# Designing a minibinder for an Rrf2 family regulator

The target is an Rrf2 family transcriptional regulator from a Hydrogenedentes bacterium: MNFYSGDQMEYSLYSIWFPNFRRIAEMFSNTTIVAIQCVLLIAKIQKDKPIPHETLSQHIDISASYLSKILTTLVKSGILIAHRGPSGGFTLSTPPELITLLDIVEACEGKILGDYCSDTNDLEKVCNYHRAMLEVRTSLIKTLKKWDVKRLLEKPLPHKDIYDKVNCKMKCLNTERKNYITPTRNFK

The starting binder has 66 residues: SSAIARIFEAFADGDADGAERPLRELARRDPPVARALLRRLEYRYGDPDSPRLRAVLEEVMSDLDS

Computed backbone of the complex, before any changes:
């Protein structure tokens, strides 16, 4: 086991020198992004029937086992309800305006905590790093609570003028384009 | 759905008496929805300042499990 060989150590040193560069560009895990996609997709196409796993798989390009893991997380957190049987699938547990980005993020990432100690609430005695991280955490929570599923779905996709020019993470919500399912053979 | 919104508002306001009756009614009418709602209320208000809100969560969950 020599992942610390000279060659491996050299690449690791580059990560150490710029540890948070990629993290600034990527706020949430891929699991969290897919969970958001699942919830928004269910909310968009759900009428009075549960949405089957297979329907979600048609729109979200990940392995079936990974999708199942994410759906299980969403059920265990109370965001989705799983329904058994031949007409089964998934529904939202509550109306979409009562499910926020904060709910989904915390189901996948855990409670959002700042990078400060929780040993005291005496803001006059804590260091300014503590005060700064509390402000960051407070702002993040406030913003994620503001964006509920109903509000997100008011504009689920980029404007058609730029649709093909951008890599929007929510393009899987395009349920009305007929050509996203084009092959005619062997989908059984 | 207006009952579910009233339950969330009662929890946000710390109003245990306002939360309990509609939550118990939902639990009788639709146990799967009530159970999912209780999980979300626990995540959002799991350490409420009000012991009465905590008691409401615990009692309704216990009744669903019986």
């Amino acid at each position: 086991m020599n992942f610390y060989s000279g060659d491996q150590m050299e690449y690791s040193l580059y990560s150490i020198w710029f540890p948070n560069f990629r993290r600034i560009a990527e706020m949430f895990s891929n699991t969290t992004i897919v969970a958001i996609q699942c919830v928004l997709l269910i909310a968009k196409i759900q009428k009075d029937k549960p949405i089957p796993h297979e329907t979600l798989s048609q729109h979200i390009d990940i392995s079936a086992s990974y999708l199942s893991k994410i759906l299980t997380t969403l059920v265990k957190s109370g965001i989705l309800i799983a329904h058994r049987g031949p007409s089964g699938g998934f529904t939202l547990s509550t109306p979409p305006e009562l499910i926020t980005l904060l709910d989904i993020v915390e189901a996948c990432e855990g409670k959002i905590l700042g990078d400060y100690c929780s040993d005291t609430n005496d803001l006059e005695k804590v260091c300014n790093y503590h005060r700064a991280m509390l402000e960051v955490r407070t702002s993040l929570i406030k913003t994620l609570k503001k964006w509920d599923v109903k509000r997100l779905l008011e504009k689920p996709l980029p404007h058609k003028d730029i649709y093909d020019k951008v890599n929007c993470k929510m393009k899987c919500l395009n349920t009305e384009r007929k050509n996203y399912i084009t092959p005619t053979r062997n989908f059984k | 759905s207006s009952a579910i919104a009233r339950i969330f508002e009662a929890f946000a306001d710390g109003d245990a008496d306002g939360a309990e009756r509609p939550l118990r009614e939902l639990a009788r009418r639709d146990p799967p929805v009530a159970r999912a709602l209780l999980r979300r209320l626990e995540y959002r208000y799991g350490d409420p300042d009000s012991p009465r809100l905590r008691a409401v969560l615990e009692e309704v969950m216990s009744d669903l499990d019986s």

The site includes the target's Gly78–Ile79 loop, the strand bearing Ile81, a loop running through Thr94 and Leu98, and the helix bearing Asp103. The binder meets it mainly with helix 3. All structures and binding outcomes here are computed, not measured. Each step makes one or more swaps in the template, the best design so far.

## Helix 3 and the target's Gly78 loop

Step 1 alters the binder by F8Y and A36I. Its Phe8 grazes target Leu98, while its Ala36 rests against target Gly78 and Ile81. The predicted grip is greatly loosened, and no reliable pose emerges. A branched isoleucine may crowd the space that alanine fills, though the swaps are not separated here.

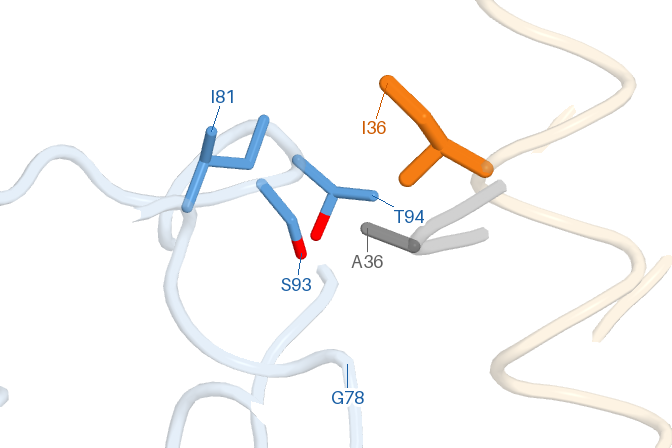
A36I beside target Gly78, Ile81, Ser93 and Thr94, with the old side chain gray, the new one orange and target residues blue. Here and below, any dashes link polar atoms that lie close in one sampled model; the text follows the consensus of the predictions, so the two can differ.

Step 2 concerns R39D and R40V. Binder Arg39 lies against target Gly78 and hydrogen-bonds to the backbone of Val75. Binder Arg40 packs against target Gly78 and Ile79, hydrogen-bonds to Thr94 and the Leu98 backbone, and forms a salt bridge with Asp103. Predicted binding worsens sharply, leaving no dependable pose. Neither replacement has arginine's reach or positive charge, which may explain the loss.

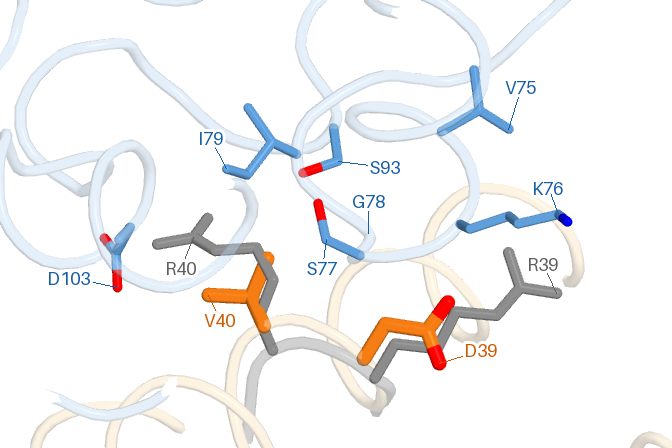
R39D and R40V overlaid on the template's pose, near target Val75, Gly78, Ile79 and Asp103.

Step 3 replaces the same arginines with R39M and R40A, and adds R44S at a binder arginine that also pairs with target Asp103. The trio seems to hurt modelled binding badly, and the binder's placement becomes uncertain. Plausibly, the target's acidic side chain is left without a partner.

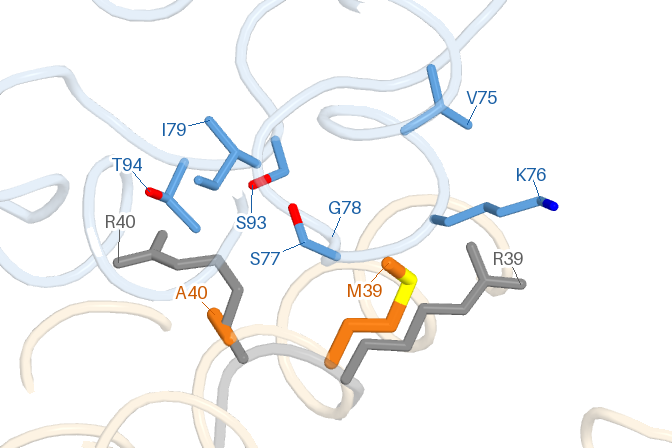
R39M and R40A overlaid on the template's pose, near target Val75, Gly78, Ile79 and Thr94.

Step 4 makes R40E alone, at the binder residue linking target Thr94, Leu98 and Asp103. The computed grip is much weaker, with no trustworthy pose. Glutamate cannot donate arginine's hydrogen bonds, and it probably repels target Asp103.

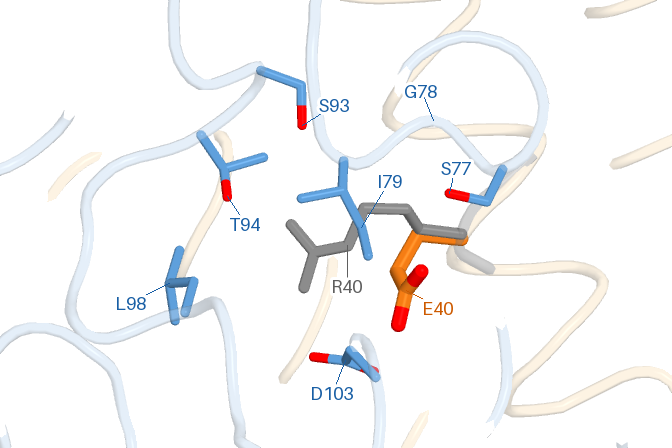
R40E overlaid on the template's pose, near target Thr94, Leu98 and Asp103.

In step 5, R40K and R44H change both binder partners of target Asp103. Binding is predicted to worsen greatly, again without a settled pose. Lysine keeps the charge but lacks arginine's flat, branched tip, which can donate hydrogen bonds in several directions. Histidine is shorter and mostly neutral. Either difference could matter.

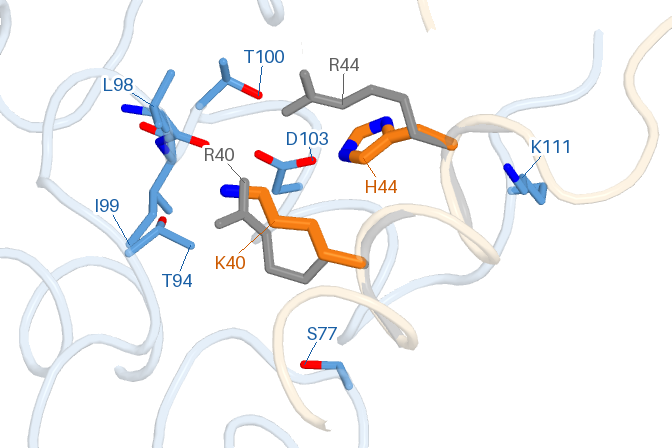
R40K and R44H overlaid on the template's pose, near target Thr94, Leu98, Asp103 and Lys111.

## Helix 1 and the edge of helix 3

Step 6 combines F8Y, at the binder's light contact with target Leu98, and R39L, at its contact with target Val75 and Gly78. The pair seems neutral for predicted binding, so the template stays. Binder Tyr8 packs against target Leu98, and binder Leu39 still covers Gly78 without the backbone hydrogen bond. That bond appears dispensable, and the tolerance of tyrosine points suspicion in step 1 toward A36I.

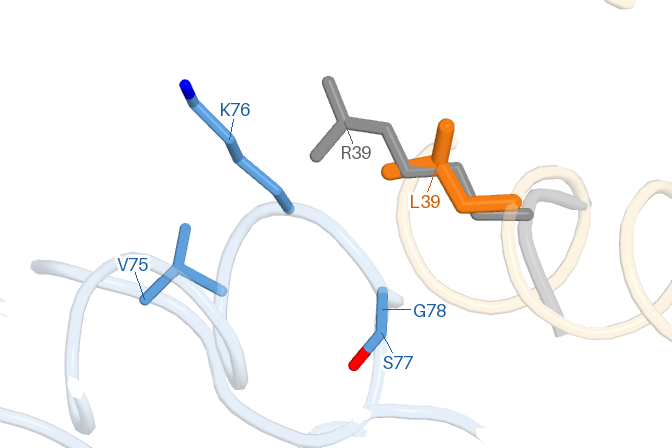
R39L beside target Val75, Lys76, Ser77 and Gly78.

Step 7 alters the binder by F8L, replacing the ring that brushes target Leu98. The modelled grip stays about as it was, and the swap is not kept. Binder Leu8 and Ala5 both settle against target Leu98. This edge seems to accept several largely nonpolar side chains without clearly rewarding the added contact.

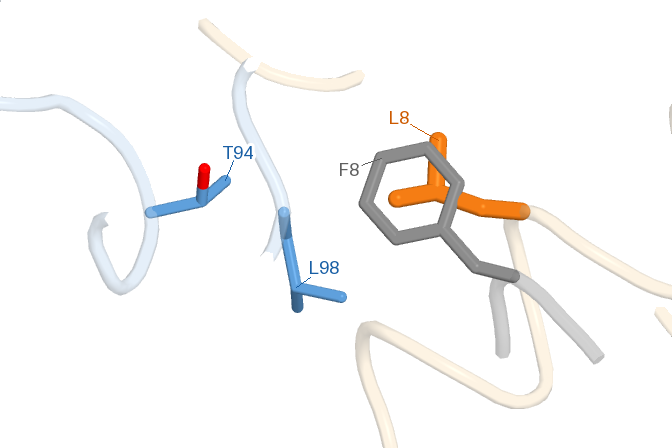
F8L beside target Thr94 and Leu98.

## Around target Thr94 and Asp103

Step 8 pairs S1I with R40I. Binder Ser1 touches target Pro95, and Arg40 makes the polar network around target Thr94 and Asp103. Predicted binding worsens, and no convincing pose is found. Isoleucine offers packing but no side-chain hydrogen bonds, a likely cost, although S1I may contribute.

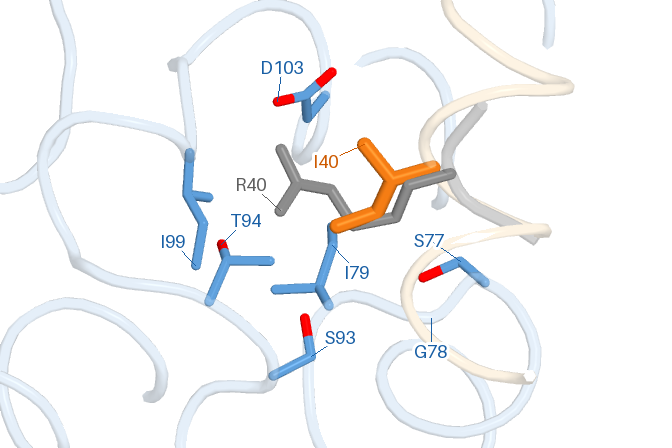
R40I beside target Gly78, Ile79, Thr94 and Asp103.

Step 9 brings L37F, R40Q and R44W. Binder Leu37 only skims target Thr94, while both arginines pair with target Asp103. Together they seem to hurt computed binding severely, and the pose is unresolved. Glutamine can hydrogen-bond but has no charge, and the new rings may add crowding.

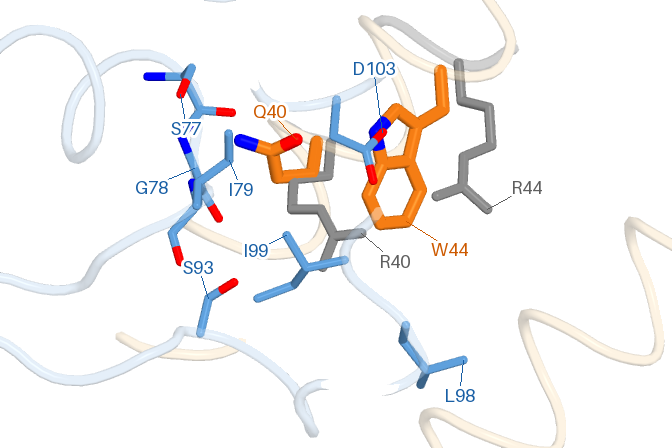
R40Q and R44W overlaid on the template's pose, near target Gly78, Ile79, Leu98 and Asp103.

Step 10 alters the binder by R40S alone, shortening the side chain that runs past target Ile79 to Asp103. The expected grip is greatly loosened, with no reliable placement. Serine introduces neither bulk nor a repelling charge, so the loss of arginine's own interactions is the likely cause.

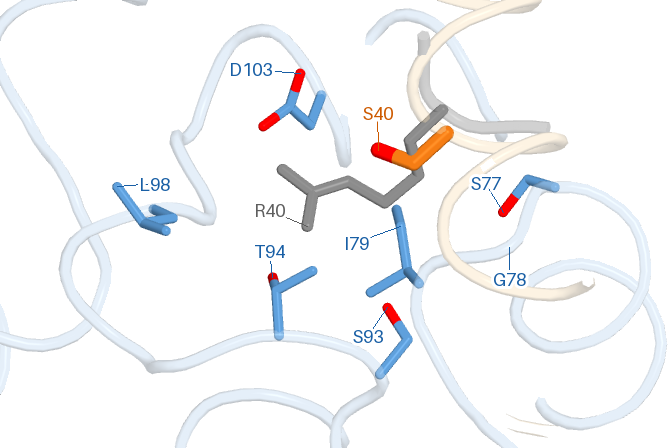
R40S beside target Gly78, Ile79, Thr94 and Asp103.

## The flanks of the interface

Step 11 concerns Y43I. Binder Tyr43 hydrogen-bonds through its backbone to target Lys111. Predicted binding improves, and this design becomes the template. Binder Ile43 packs against target Ser77, and binder Arg40 gains a hydrogen bond to target Ser93. The more compact side chain may let helix 3 sit more snugly.

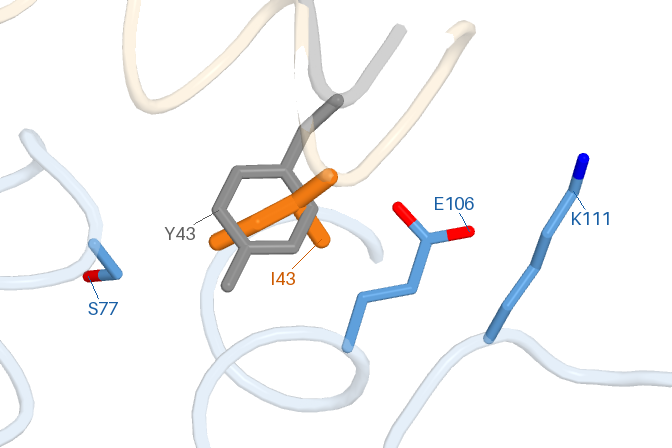
Y43I beside target Ser77, Glu106 and Lys111.

Step 12 makes I4L, V33R and D49E. Binder Ile4 touches target Thr94 and Leu98, binder Val33 now barely reaches target Ile81 and Ser93, and binder Asp49 has no steady partner. The set seems to help modelled binding, and all of it is carried forward. Binder Leu4 keeps only target Thr94, and binder Glu49 remains unpaired. Binder Arg33 packs against target Ile81 and Ser93 and hydrogen-bonds to the Ser93 backbone. Its long stem and polar tip offer a plausible explanation, but no swap is isolated.

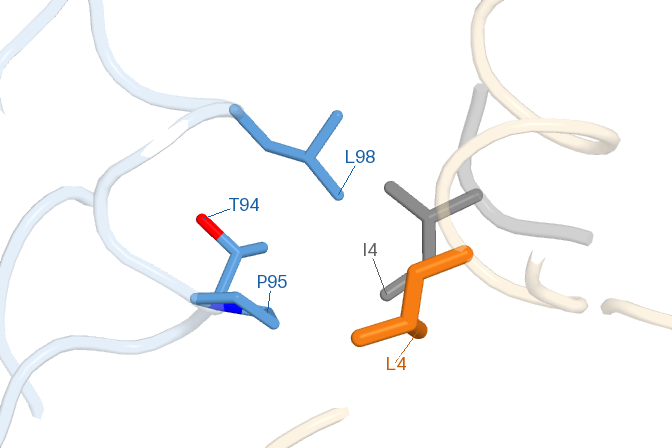
I4L beside target Thr94, Pro95 and Leu98.

Step 13 alters the binder by P32Q, where proline lightly touches target Ile81. The predicted grip is essentially unchanged, so the template stays. Binder Gln32 packs against target Ile81 and hydrogen-bonds to the Ala82 backbone. That bond may merely replace one made with water.

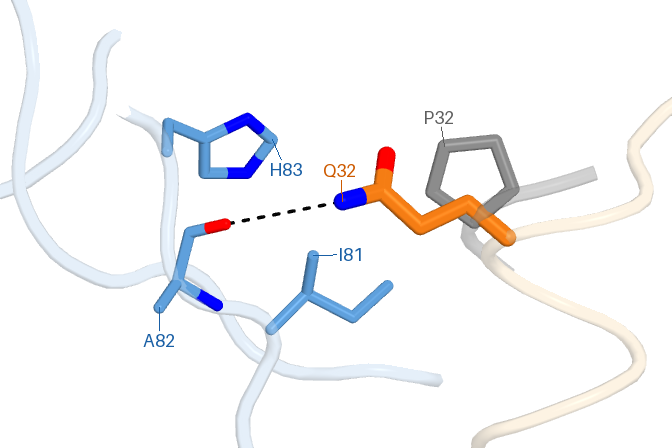
P32Q beside target Ile81, Ala82 and His83.

Step 14 concerns E9R, L37V and D47G. Of these binder residues only Leu37 has a steady contact, now packing against target Thr94. Computed binding improves, and the swaps join the template. Binder Val37 barely reaches target Thr94, and binder Arg9 and Gly47 find no lasting partner. The contacts do not explain the gain.

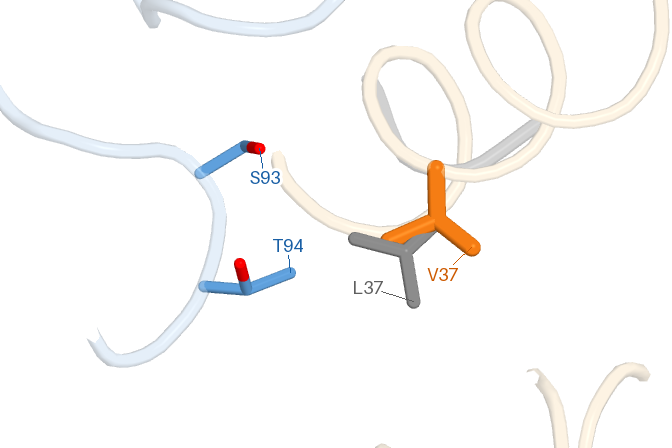
L37V beside target Ser93 and Thr94.

Step 15 combines A19G with P32Q. Binder Ala19, in helix 2, has no steady target contact, and Pro32 still grazes target Ile81. The pair seems to help predicted binding and enters the template. Binder Gln32 again meets target Ile81 and the Ala82 backbone, while binder Gly19 stays out of contact. Since P32Q was neutral on an earlier template, the gain may depend on Gly19 or on the intervening swaps.

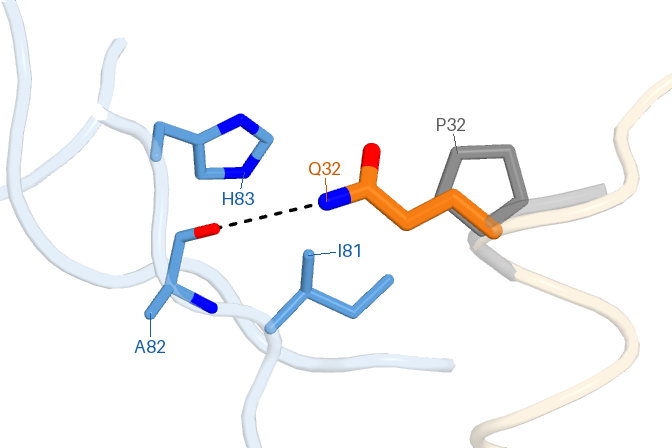
P32Q beside target Ile81, Ala82 and His83.

Step 16 alters the binder by R33V, I43Y and E49D, restoring their starting residues. Binder Arg33 holds target Ile81 and the Ser93 backbone, binder Ile43 meets target Ser77, and binder Glu49 by now forms a salt bridge with target Lys111. The predicted grip is greatly loosened, and the template stays. Binder Val33 keeps only target Ile81, binder Asp49 loses the bridge, and binder Tyr43 packs against target Glu106 and bonds to its backbone.

Binder Leu4 and Phe8 gain contacts with target Pro95 and Leu98, respectively, but binder Arg40 loses its packing against target Ile79 and its hydrogen bonds to Ser77 and Ser93. The swaps together appear to unseat this central arginine, which gains at the edge do not offset.

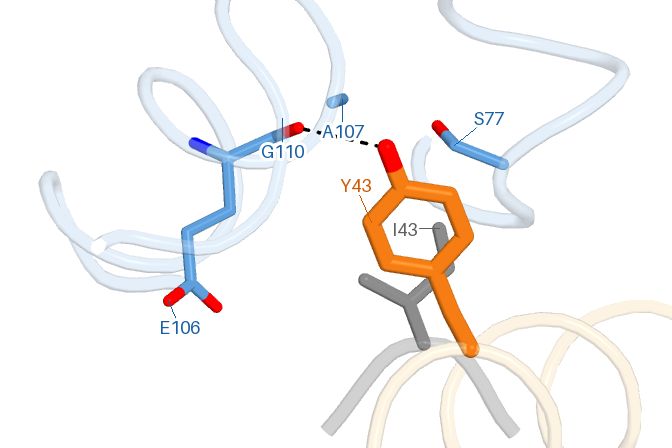
I43Y beside target Ser77, Glu106, Ala107 and Gly110.

## Helices 2 and 4

Step 17 concerns R29Q, at a binder helix 2 position with no steady target contact. Predicted binding holds, and the swap is not kept. Glutamine also finds no partner, so the charge here probably matters little.

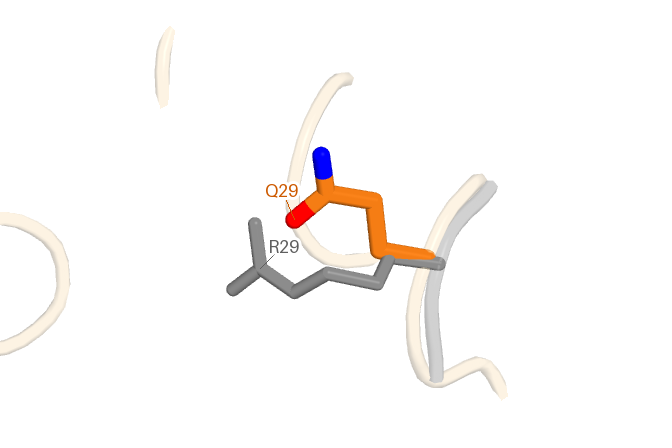
R29Q, with no target residue near enough to draw.

Step 18 makes E59R in binder helix 4, where glutamate has no lasting contact with the target. It seems neutral for modelled binding, and the template is retained. The arginine likewise stays clear, presumably too distant for the charge reversal to count.

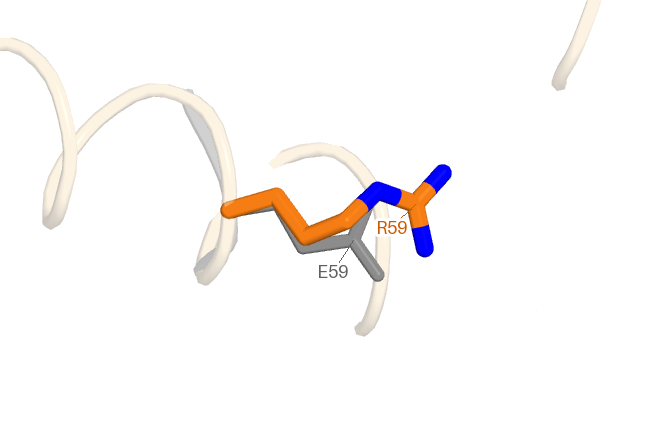
E59R, with no target residue near enough to draw.

## What the target wants

The best design overall comes from step 15 and carries I4L, E9R, A19G, P32Q, V33R, L37V, Y43I, D47G and D49E. It has a confidently modelled interface and is predicted to bind far better than the start.

Its sequence is: SSALARIFRAFADGDADGGERPLRELARRDPQRARAVLRRLEIRYGGPESPRLRAVLEEVMSDLDS

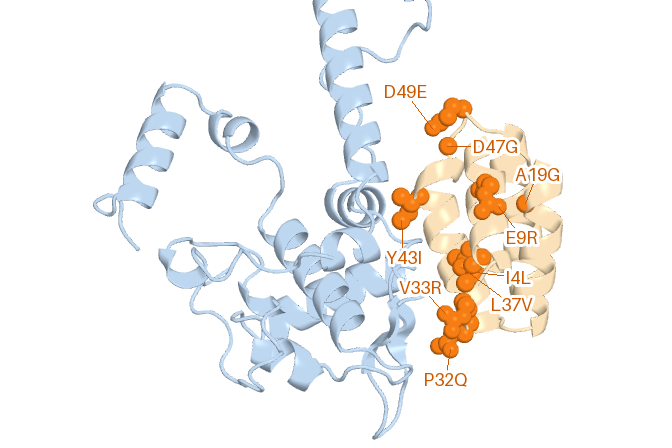
The whole final complex, with the target pale blue, the binder pale orange and side chains that differ from the start as orange spheres.

The predictions favor arginine at binder position 40, packed against target Gly78 and Ile79 and bonded to Ser77, Ser93, Thr94, Leu98 and Asp103. Every variant replacing it fares worse. Binder Arg44, bridging target Asp103 and Glu106, also looks worth keeping, though it is never changed alone.

Around this center, the predictions favor a compact nonpolar isoleucine at binder position 43 against target Ser77, and probably a small residue at 36 against target Gly78 and Ile81. Long side chains with polar tips at binder positions 32 and 33 reach exposed target backbone, and binder Glu49 reaches target Lys111, though these enter the template only alongside other swaps. Binder positions 8 and 39 tolerate alternatives that preserve packing. The changes to avoid are replacing binder Arg40, restoring tyrosine at 43 while shortening 33 and 49, and probably adding bulk at 36.